Designing a minibinder against an antibiotic biosynthesis monooxygenase

The target is an antibiotic biosynthesis monooxygenase from Actinomycetes.

Target sequence: MTHGLVMDVPAPIEFYDAVHAEVARRSTGGIDGMLLHVGRPTTTGFQVLEIWESKEKCDRFFAEVVGPATASVSGGQAAPGQPVVEEFVPRGLVVPSAAIAF

Starting binder sequence: SFFSSSSPREQLYAKIIVDFVSDDPDFFLEMLKFLKNGGSEEELFKILKEKLIKLLKEKGIELSEKEIDKVAEFLVNFYVFMAAMPYGVNPSRQ

This is the structural model for those sequences.
């Protein structure tokens, strides 16, 4: 089942940029099951929106890539605050330039 | 790193933590599920410390007991941070 998440992280946008770059470096062969990733700054840090083909593929990627990438960037330290996450089942996604519509 | 000092000792701790997190993705997910299901940080500390000691022995890294406890505390804090992210729990398809 298609899986969506919105995550608010209380860390500087520069932390998002560093983790994003590290994830990209680790993912030159593609990211199985990712349909969309959007990061943006917020007043308290940054926000991530992702859409996945399944939660299982999302969980695998985070365990194999995002966890290690985050640890590498943070030096094994946690951000000073807790991320806040909402999970959802998307009702639709349309990205015409990528031939994605549902 | 964004959240750590650059001292040589702290760089060693960071390397150990990165290796620990990278070594076993299935264990990483299992611990996130443990936390999301109401598992305690105290119990997590005991679990992570035991696995850390095994990793240190395998890699031939010598740390004092005080240093092992410090790295295990960093690991707990990192896992708690990552557990706030949406991993390790599959909703029902009902």
């Amino acid at each position: 089942m298609t899986h969506g998440l919105v995550m608010d992280v209380p860390a500087p946008i520069e932390f998002y940029d560093a983790v994003h770059a590290e994830v990209a470096r680790r993912s030159t062969g593609g990211i199985d099951g990712m349909l969309l990733h959007v990061g943006r700054p917020t007043t308290t840090g940054f926000q991530v929106l992702e859409i996945w083909e399944s939660k299982e593929k999302c969980d695998r990627f985070f365990a194999e890539v995002v966890g290690p990438a985050t640890a590498s960037v943070s030096g094994g330290q946690a951000a000073p605050g807790q991320p806040v996450v909402e999970e959802f089942v998307p009702r639709g996604l349309v990205v015409p330039s990528a031939a994605i519509a549902f | 790193s964004f959240f750590s000092s650059s001292s040589p000792r702290e760089q060693l701790y960071a390397k150990i933590i990165v290796d620990f997190v990278s070594d076993d993705p299935d264990f990483f997910l299992e611990m996130l599920k443990f936390l999301k299901n109401g598992g305690s940080e105290e119990e997590l500390f005991k679990i992570l410390k035991e696995k850390l000691i095994k990793l240190l022995k395998e890699k031939g890294i010598e740390l004092s007991e005080k240093e092992i406890d410090k790295v295990a505390e960093f690991l707990v804090n990192f896992y708690v941070f990552m557990a706030a992210m949406p991993y390790g729990v599959n909703p029902s398809r009902q």

All structures and binding outcomes described here are predicted by computation, and none is measured in an assay.

Trial 1 makes the swap S22->A in helix 1 of the starting binder, which serves as the first baseline. Predicted binding is reduced. Both side chains rest against target P68, so the contacts do not explain the loss, although removing the hydroxyl may be costly if this site prefers a polar group. The baseline keeps S22.

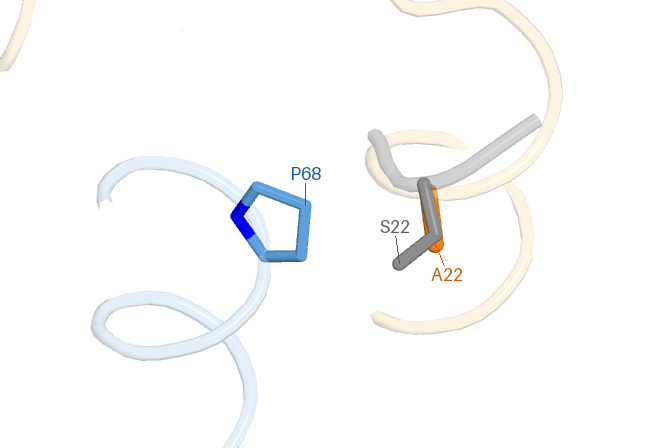
The S22->A swap beside target P68, with the old side chain in gray, the new one in orange and the target in blue. Each close-up shows one of several predicted models, with close polar atoms joined by dashes; only those that persist from model to model count as bonds in the text.

Trial 2 combines S6->L, V18->S, S22->E and F74->K. Predicted binding is improved. Binder E22 stays against target P68 and adds a salt bridge to target R26. The smaller binder S18 only grazes target A71 and S72, binder K74 trades the old ring's contact with target Q77 for a light touch on G76, and binder L6 just reaches target Q77. The new charge pair is a plausible source of the gain, but no swap is tested alone. All four enter the baseline.

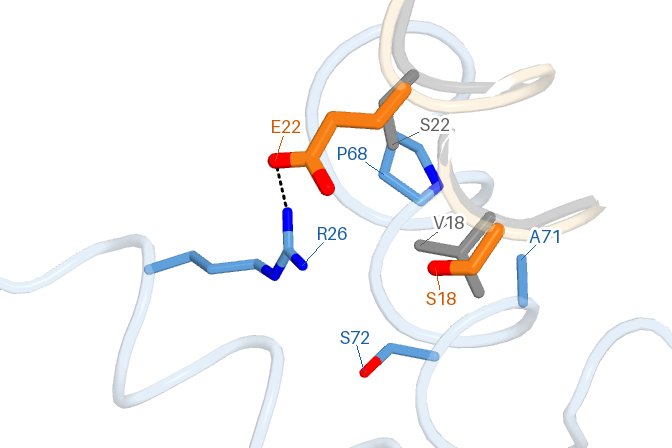
The S22->E and V18->S swaps with target R26, P68, A71 and S72.

Trial 3 introduces F28->Y, K36->A, F78->S and F81->L. The result is expected to be a much weaker binder. In the baseline, the F78 ring covers target T70, A71 and G76, and the F81 ring lies against target V9, A78, A79 and P83. Their smaller replacements make only glancing contacts. Binder Y28 keeps its partners, while A36 removes a positive charge near target K55. The lost nonpolar packing probably outweighs any relief of repulsion, and the swaps are discarded.

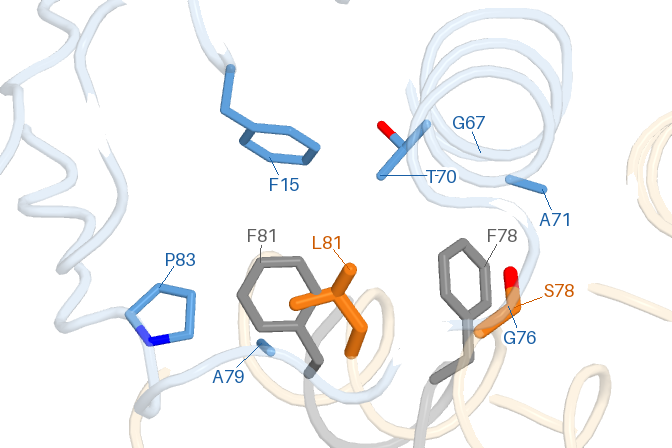
The F81->L and F78->S swaps with target T70, A71, G76, A79 and P83.

Trial 4 pairs A14->N with N77->W, a combination computed to be strongly unfavorable. Binder N77 only brushes target A78, whereas tryptophan spreads along the target loop from G76 to A79. Binder N14 remains against target G75, but binder I17 and F78 both lose target G76. Larger side chains may disturb the fit of this loop even as they add contacts to it. The baseline stands.

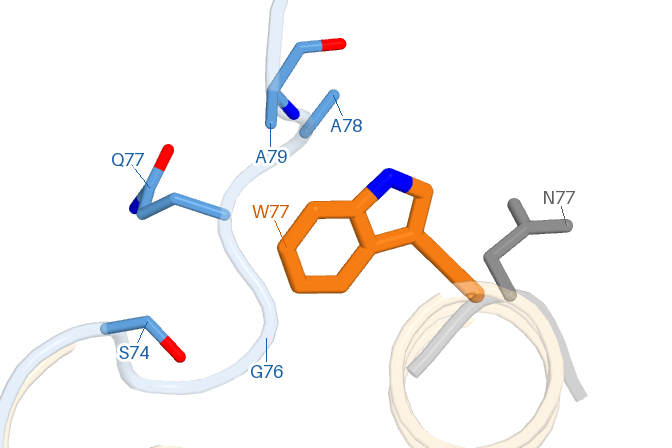
The N77->W swap with target S74, G76, Q77, A78 and A79.

Trial 5 changes binder helix 2 with F28->Q and L29->E. Predicted binding is greatly reduced. Binder F28 originally meets target A63 and G67, and binder L29 meets target D59 and A63. Neither polar replacement holds a steady contact, and the binder shifts on the target. The small alanine and glycine of this target helix probably need a nonpolar cover, and glutamate may also be repelled by target D59. Neither swap is kept.

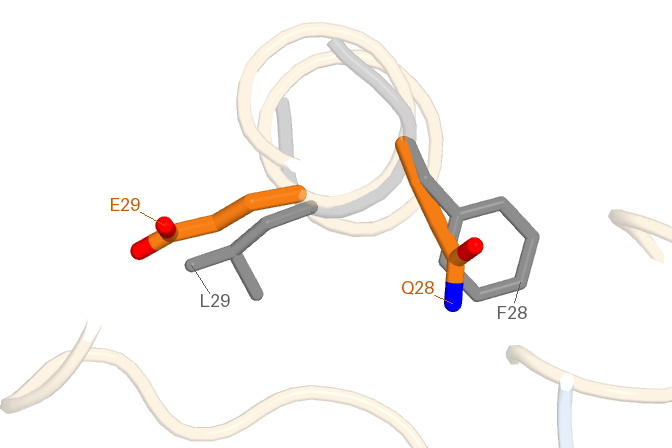
The F28->Q and L29->E swaps, with the old binder overlaid on the new pose.

Trial 6 tests S18->Y, P25->R, M82->N and N90->Y. This design is a far poorer predicted binder. It cannot be placed reliably on the target, so only the old contacts offer clues. Binder M82 lies against target F62, V66 and T70, a largely nonpolar patch that asparagine would probably suit badly. Added bulk at binder position 18, near target A71 and S72, or at position 25, near target E64, could also contribute. The set is dropped.

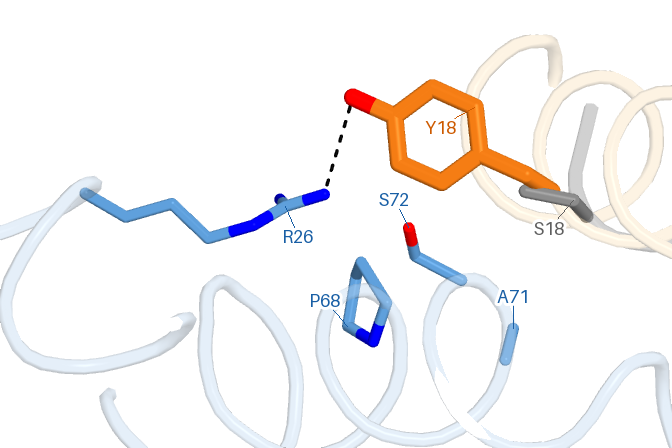
The S18->Y swap with target R26, P68, A71 and S72.

Trial 7 makes the single swap F78->L, which is predicted to diminish binding sharply. Leucine still touches target T70 and A71 but no longer reaches G76. Binder A14, I17 and V21 also lose their respective contacts with target G75, G76 and A71, and new contacts from binder S18 and K74 do not compensate. Being hydrophobic is apparently not enough here: the broad, flat ring seems to support the packing around it. The baseline retains F78.

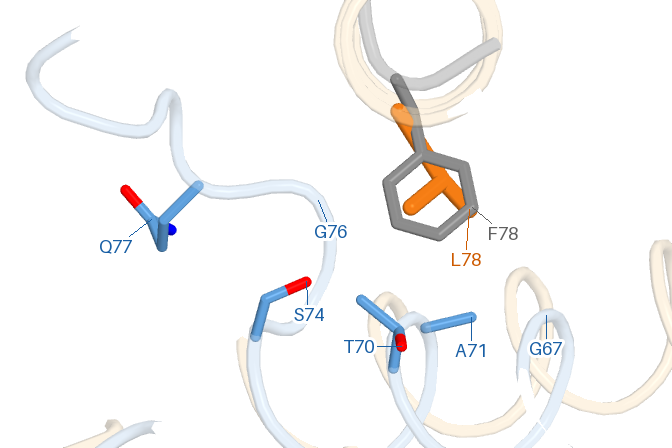
The F78->L swap with target G67, T70, A71 and G76.

Trial 8 brings together V21->F, D26->Y, L32->F and Y87->H. A much weaker binder is expected. Binder Y26 gives up the aspartate's salt bridge to target R60. Despite their size, binder F21 loses target P68 and binder F32 loses target F62, which suggests that rings fit these sites less well than branched aliphatic chains. Binder H87 preserves the hydrogen bond to target D59. The losses cannot be weighed separately, and the baseline stays as it is.

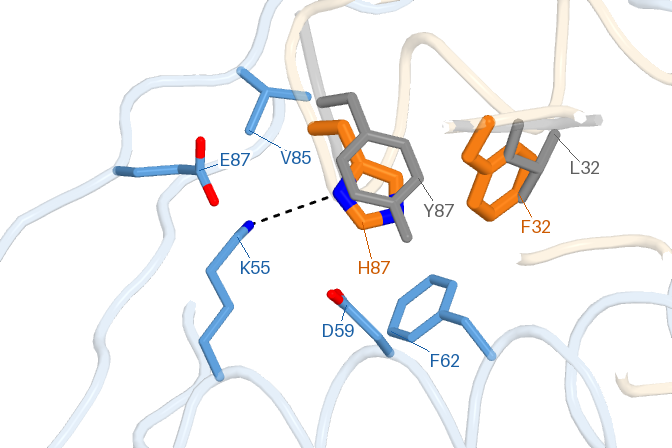
The Y87->H and L32->F swaps with target K55, D59, F62, V85 and E87.

Trial 9 applies S18->N and M85->Y, and predicted binding is markedly reduced. Binder N18 gains a hydrogen bond to the backbone of target S72. Binder M85 nestles among target M7, F62 and P83, whereas tyrosine loses the contact with P83. A flexible methionine may follow this nonpolar surface better than a rigid ring with a polar tip, though the asparagine could share the blame. Both swaps are set aside.

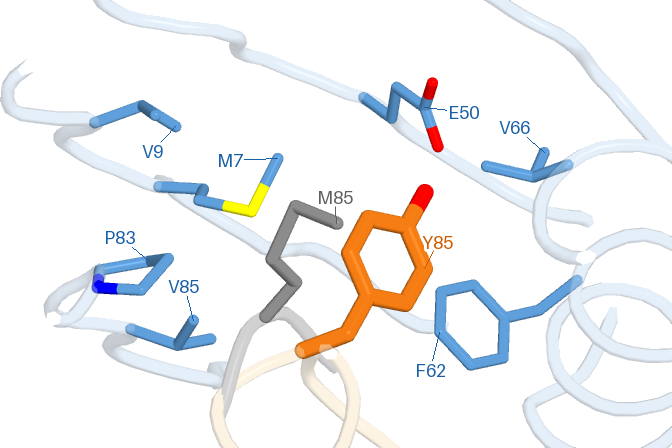
The M85->Y swap with target M7, V9, F62 and P83.

Trial 10 consists of A14->M, L29->I, F81->I and Y87->R. Together they are computed to be highly unfavorable. Binder I81 keeps target A79 and P83 but falls short of V9 and A78, and binder I29 loses target D59. Binder R87 exchanges a hydrogen bond to target D59 for a salt bridge to target E87, while also approaching the like charge of target K55. Binder M14 still meets target G75. Thinner packing and repulsion may both matter, and nothing is carried forward.

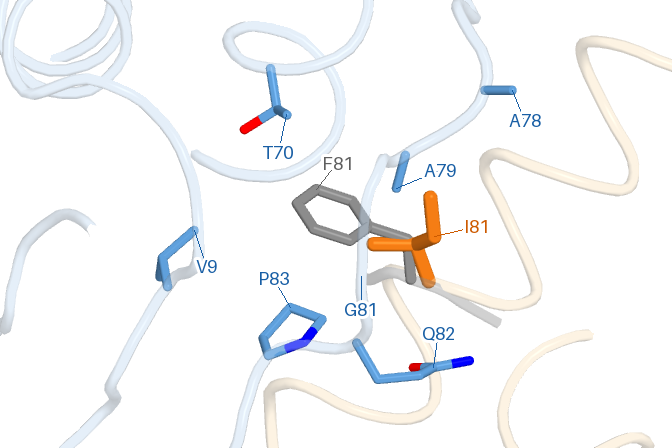
The F81->I swap with target V9, A78, A79 and P83.

Trial 11 couples F3->I with F78->K. The design is a much poorer predicted binder, and no dependable bound arrangement emerges. In the baseline, F3 touches target G75 and F78 spans target T70, A71 and G76. Lysine would bring a charge to a patch with no acidic partner and remove the ring that mattered in trial 7, making it the likelier cause. The baseline keeps both phenylalanines.

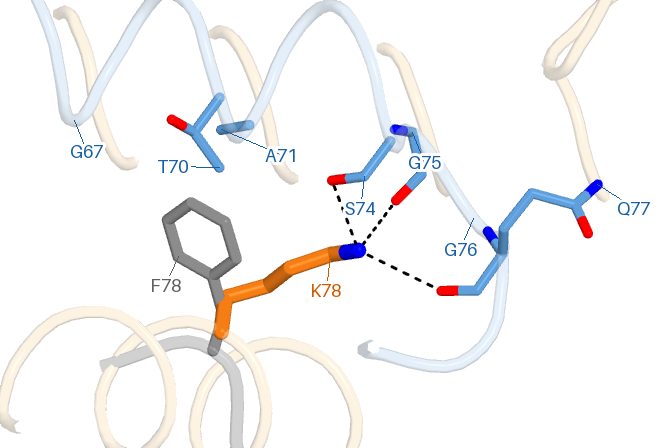
The F78->K swap with target T70, A71, G75 and G76.

Trial 12 makes one swap, P86->A, in the loop after binder helix 4. It is predicted to boost binding. Alanine touches target F62 just as proline does, and neighboring binder Y87 loses its hydrogen bond and packing with target D59, so the contacts give no clear reason for the gain. Removing the proline ring may let the backbone settle more comfortably. A86 joins the baseline.

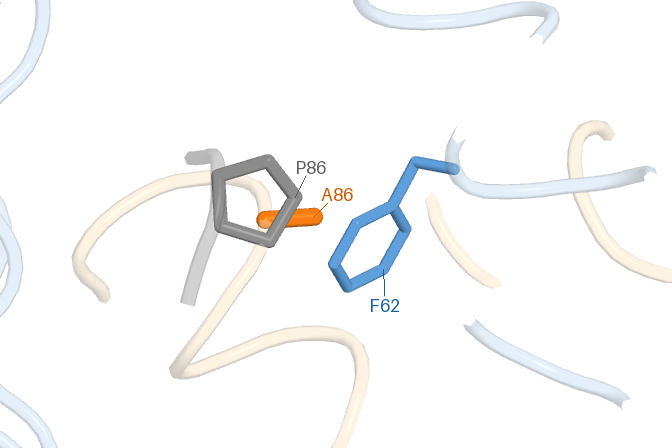
The P86->A swap beside target F62.

Trial 13 tries E22->Q and A84->I, giving a design expected to be a weaker binder. Binder Q22 still lies against target P68, but its link to target R26 becomes a hydrogen bond in place of a salt bridge. Binder I84 adds target Q82 to the existing contact with P83. Losing the charge pair is the more obvious cost, although the swaps are not separated. Neither is adopted.

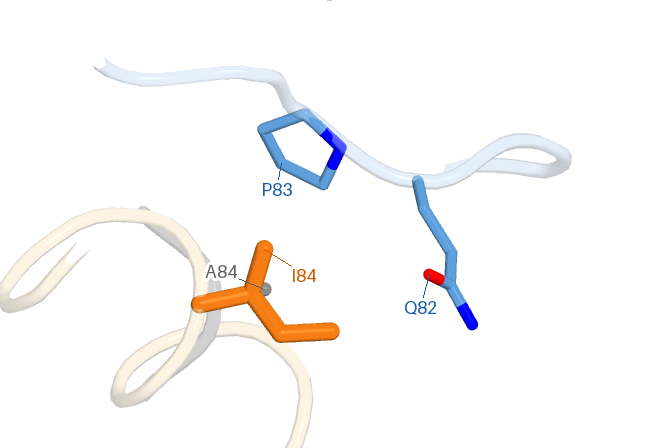
The A84->I swap with target Q82 and P83.

Trial 14 combines S1->H, V21->L, M85->Y and A86->W. Predicted binding is severely reduced, and the modelled complex is too uncertain to supply new contacts. Baseline M85 sits among target M7, V9, F62 and P83, and baseline A86 also touches target F62. Two large adjacent rings could overfill that space, while binder L21 might crowd target G67, P68 and A71. The swaps are rejected.

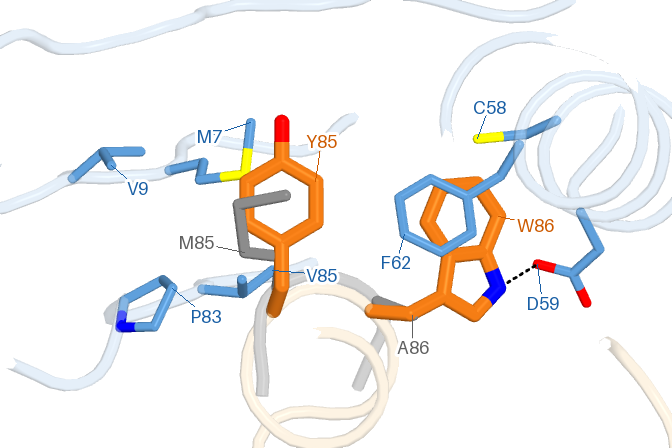
The M85->Y and A86->W swaps with target M7, V9, F62 and P83.

Trial 15 makes the swaps E22->S and M82->F. They are predicted to diminish binding greatly. Binder S22 retains target P68 but loses the salt bridge to R26. Binder F82 keeps the methionine's partners, target F62, V66 and T70, and adds G67, yet binder L32 and M85 both lose target F62. The ring may displace its neighbors, compounding the loss of charge. The baseline keeps E22 and M82.

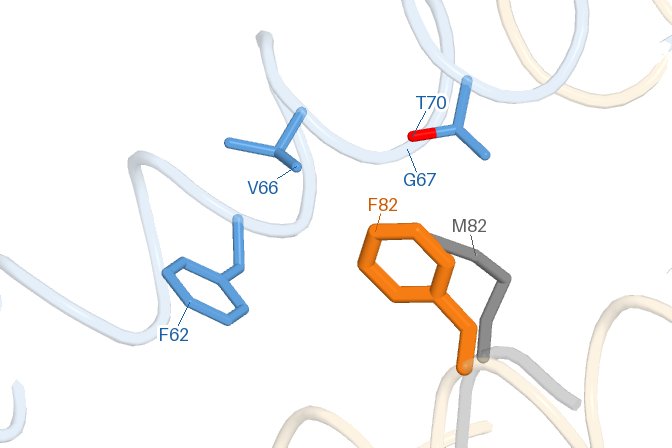
The M82->F swap with target F62, V66, G67 and T70.

Trial 16 introduces A14->G and E30->R. The result is a better predicted binder. Binder A14 presses against target G75, whereas glycine only skims G75 and G76. Elsewhere, binder S18 settles against target A71 and binder F81 reaches target F15. Removing the methyl group may give the target loop room, consistent with the losses in trials that enlarged position 14. Binder position 30 has no lasting target contact in either form, but its charge reversal could act indirectly. Both swaps pass into the baseline.

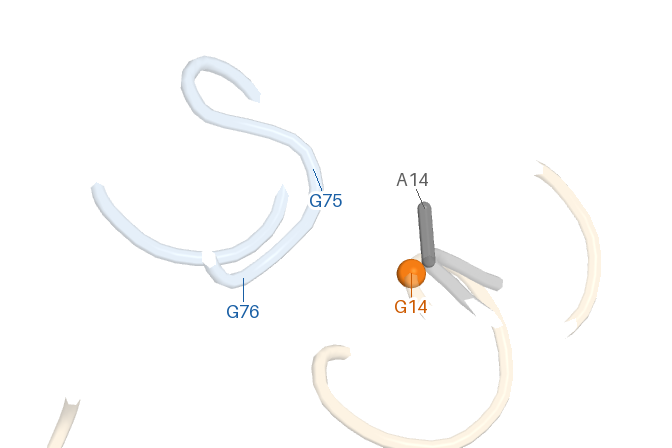
The A14->G swap with target G75 and G76.

Trial 17 tests F2->Y near the binder's amino terminus. The swap is computed to be unfavorable. Phenylalanine lies across target E14, F15, A18 and V73, while tyrosine keeps only F15 of these and picks up P12. The added hydroxyl probably suits this mostly nonpolar patch poorly, since burying it costs hydrogen bonds to water. F2 remains in the baseline.

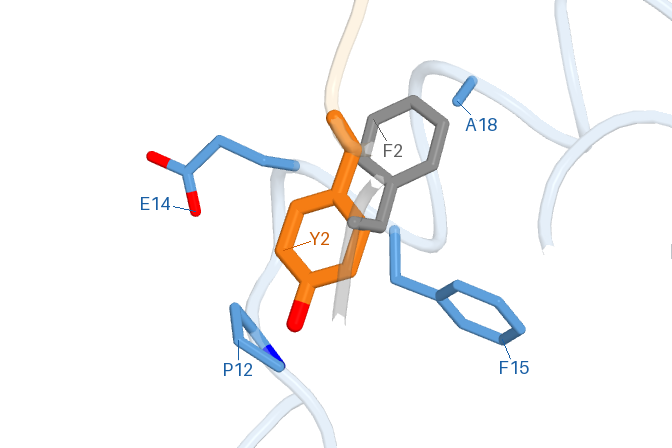
The F2->Y swap with target P12, E14, F15 and A18, the old binder overlaid on the new pose.

Trial 18 pairs F3->R with S18->N. The design is expected to bind far more weakly. Binder F3 contacts target F15, S74 and Q77, but arginine merely brushes target S72. Binder N18 leaves target A71 and again forms a hydrogen bond to the S72 backbone. Lost aromatic packing is a reasonable explanation, although N18 also appears in the unfavorable trial 9 and may carry its own cost. The baseline is unchanged.

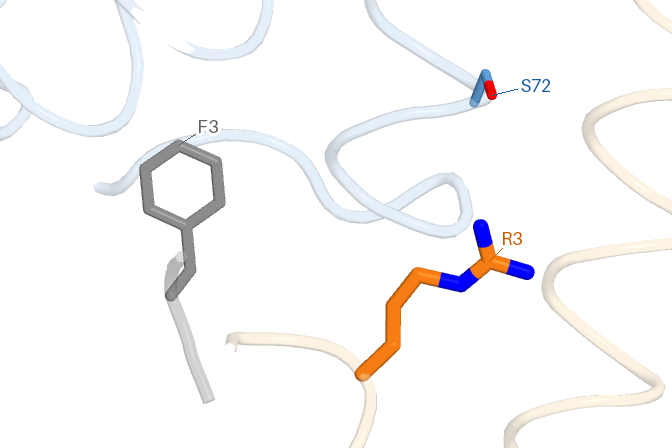
The F3->R swap near target S72, the old binder overlaid on the new pose.

Trial 19 applies I17->M and A84->P, and predicted binding is improved. Binder M17 keeps the contact with target G76, and binder P84 meets target Q82 as well as P83. The binder also shifts, its F2 leaving target A18 and V73 for A11, Q77 and A78. Isoleucine at position 84 reaches the same partners in trial 13 without a net gain, so the Q82 contact alone is an uncertain explanation. Proline's constrained backbone or the methionine may instead favor the new placement. Both swaps are kept.

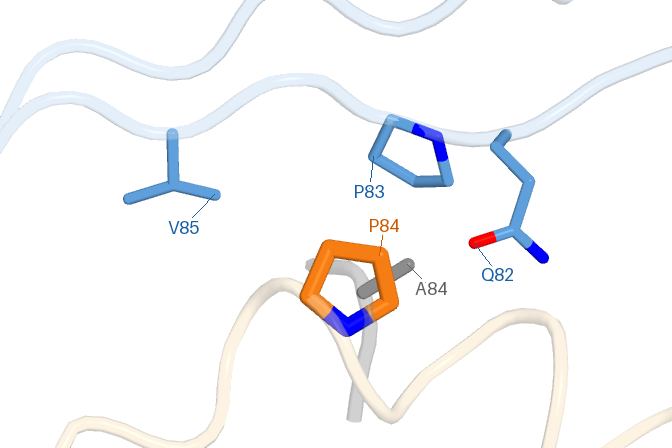
The A84->P swap with target Q82, P83 and V85.

The design from trial 19 is the best overall and a far better predicted binder than the start. It carries S6->L, A14->G, I17->M, V18->S, S22->E, E30->R, F74->K, A84->P and P86->A.

Final binder sequence: SFFSSLSPREQLYGKIMSDFVEDDPDFFLRMLKFLKNGGSEEELFKILKEKLIKLLKEKGIELSEKEIDKVAEKLVNFYVFMAPMAYGVNPSRQ

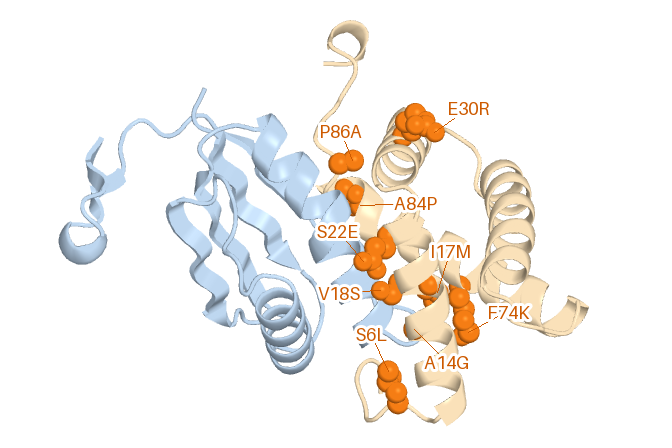
The whole final complex, with the target in pale blue, the binder in pale orange and side chains that differ from the start as orange spheres.

Against this target, the predictions favor a broad nonpolar interface with closely matched shapes. Binder F78, over target T70 and A71, has the clearest support, since even leucine is a poor substitute. Evidence from combined swaps also favors binder F81 against target V9, A79 and P83, flexible methionines at binder positions 82 and 85 around target F62, and nonpolar binder V21, F28, L29 and L32 along the target helix from F62 to P68. Near target F15, phenylalanine is preferred at binder position 2 and probably at position 3.

Around this core, the predictions favor glutamate at binder position 22 to pair with target R26 and alanine over proline at binder position 86. Small residues at binder positions 14 and 18, methionine at 17 and proline at 84 belong to favorable combinations, though none is tested alone. The predictions argue against shrinking the core rings, putting polar or charged groups on the nonpolar patches, and adding bulky rings whose new contacts come at the expense of their neighbors.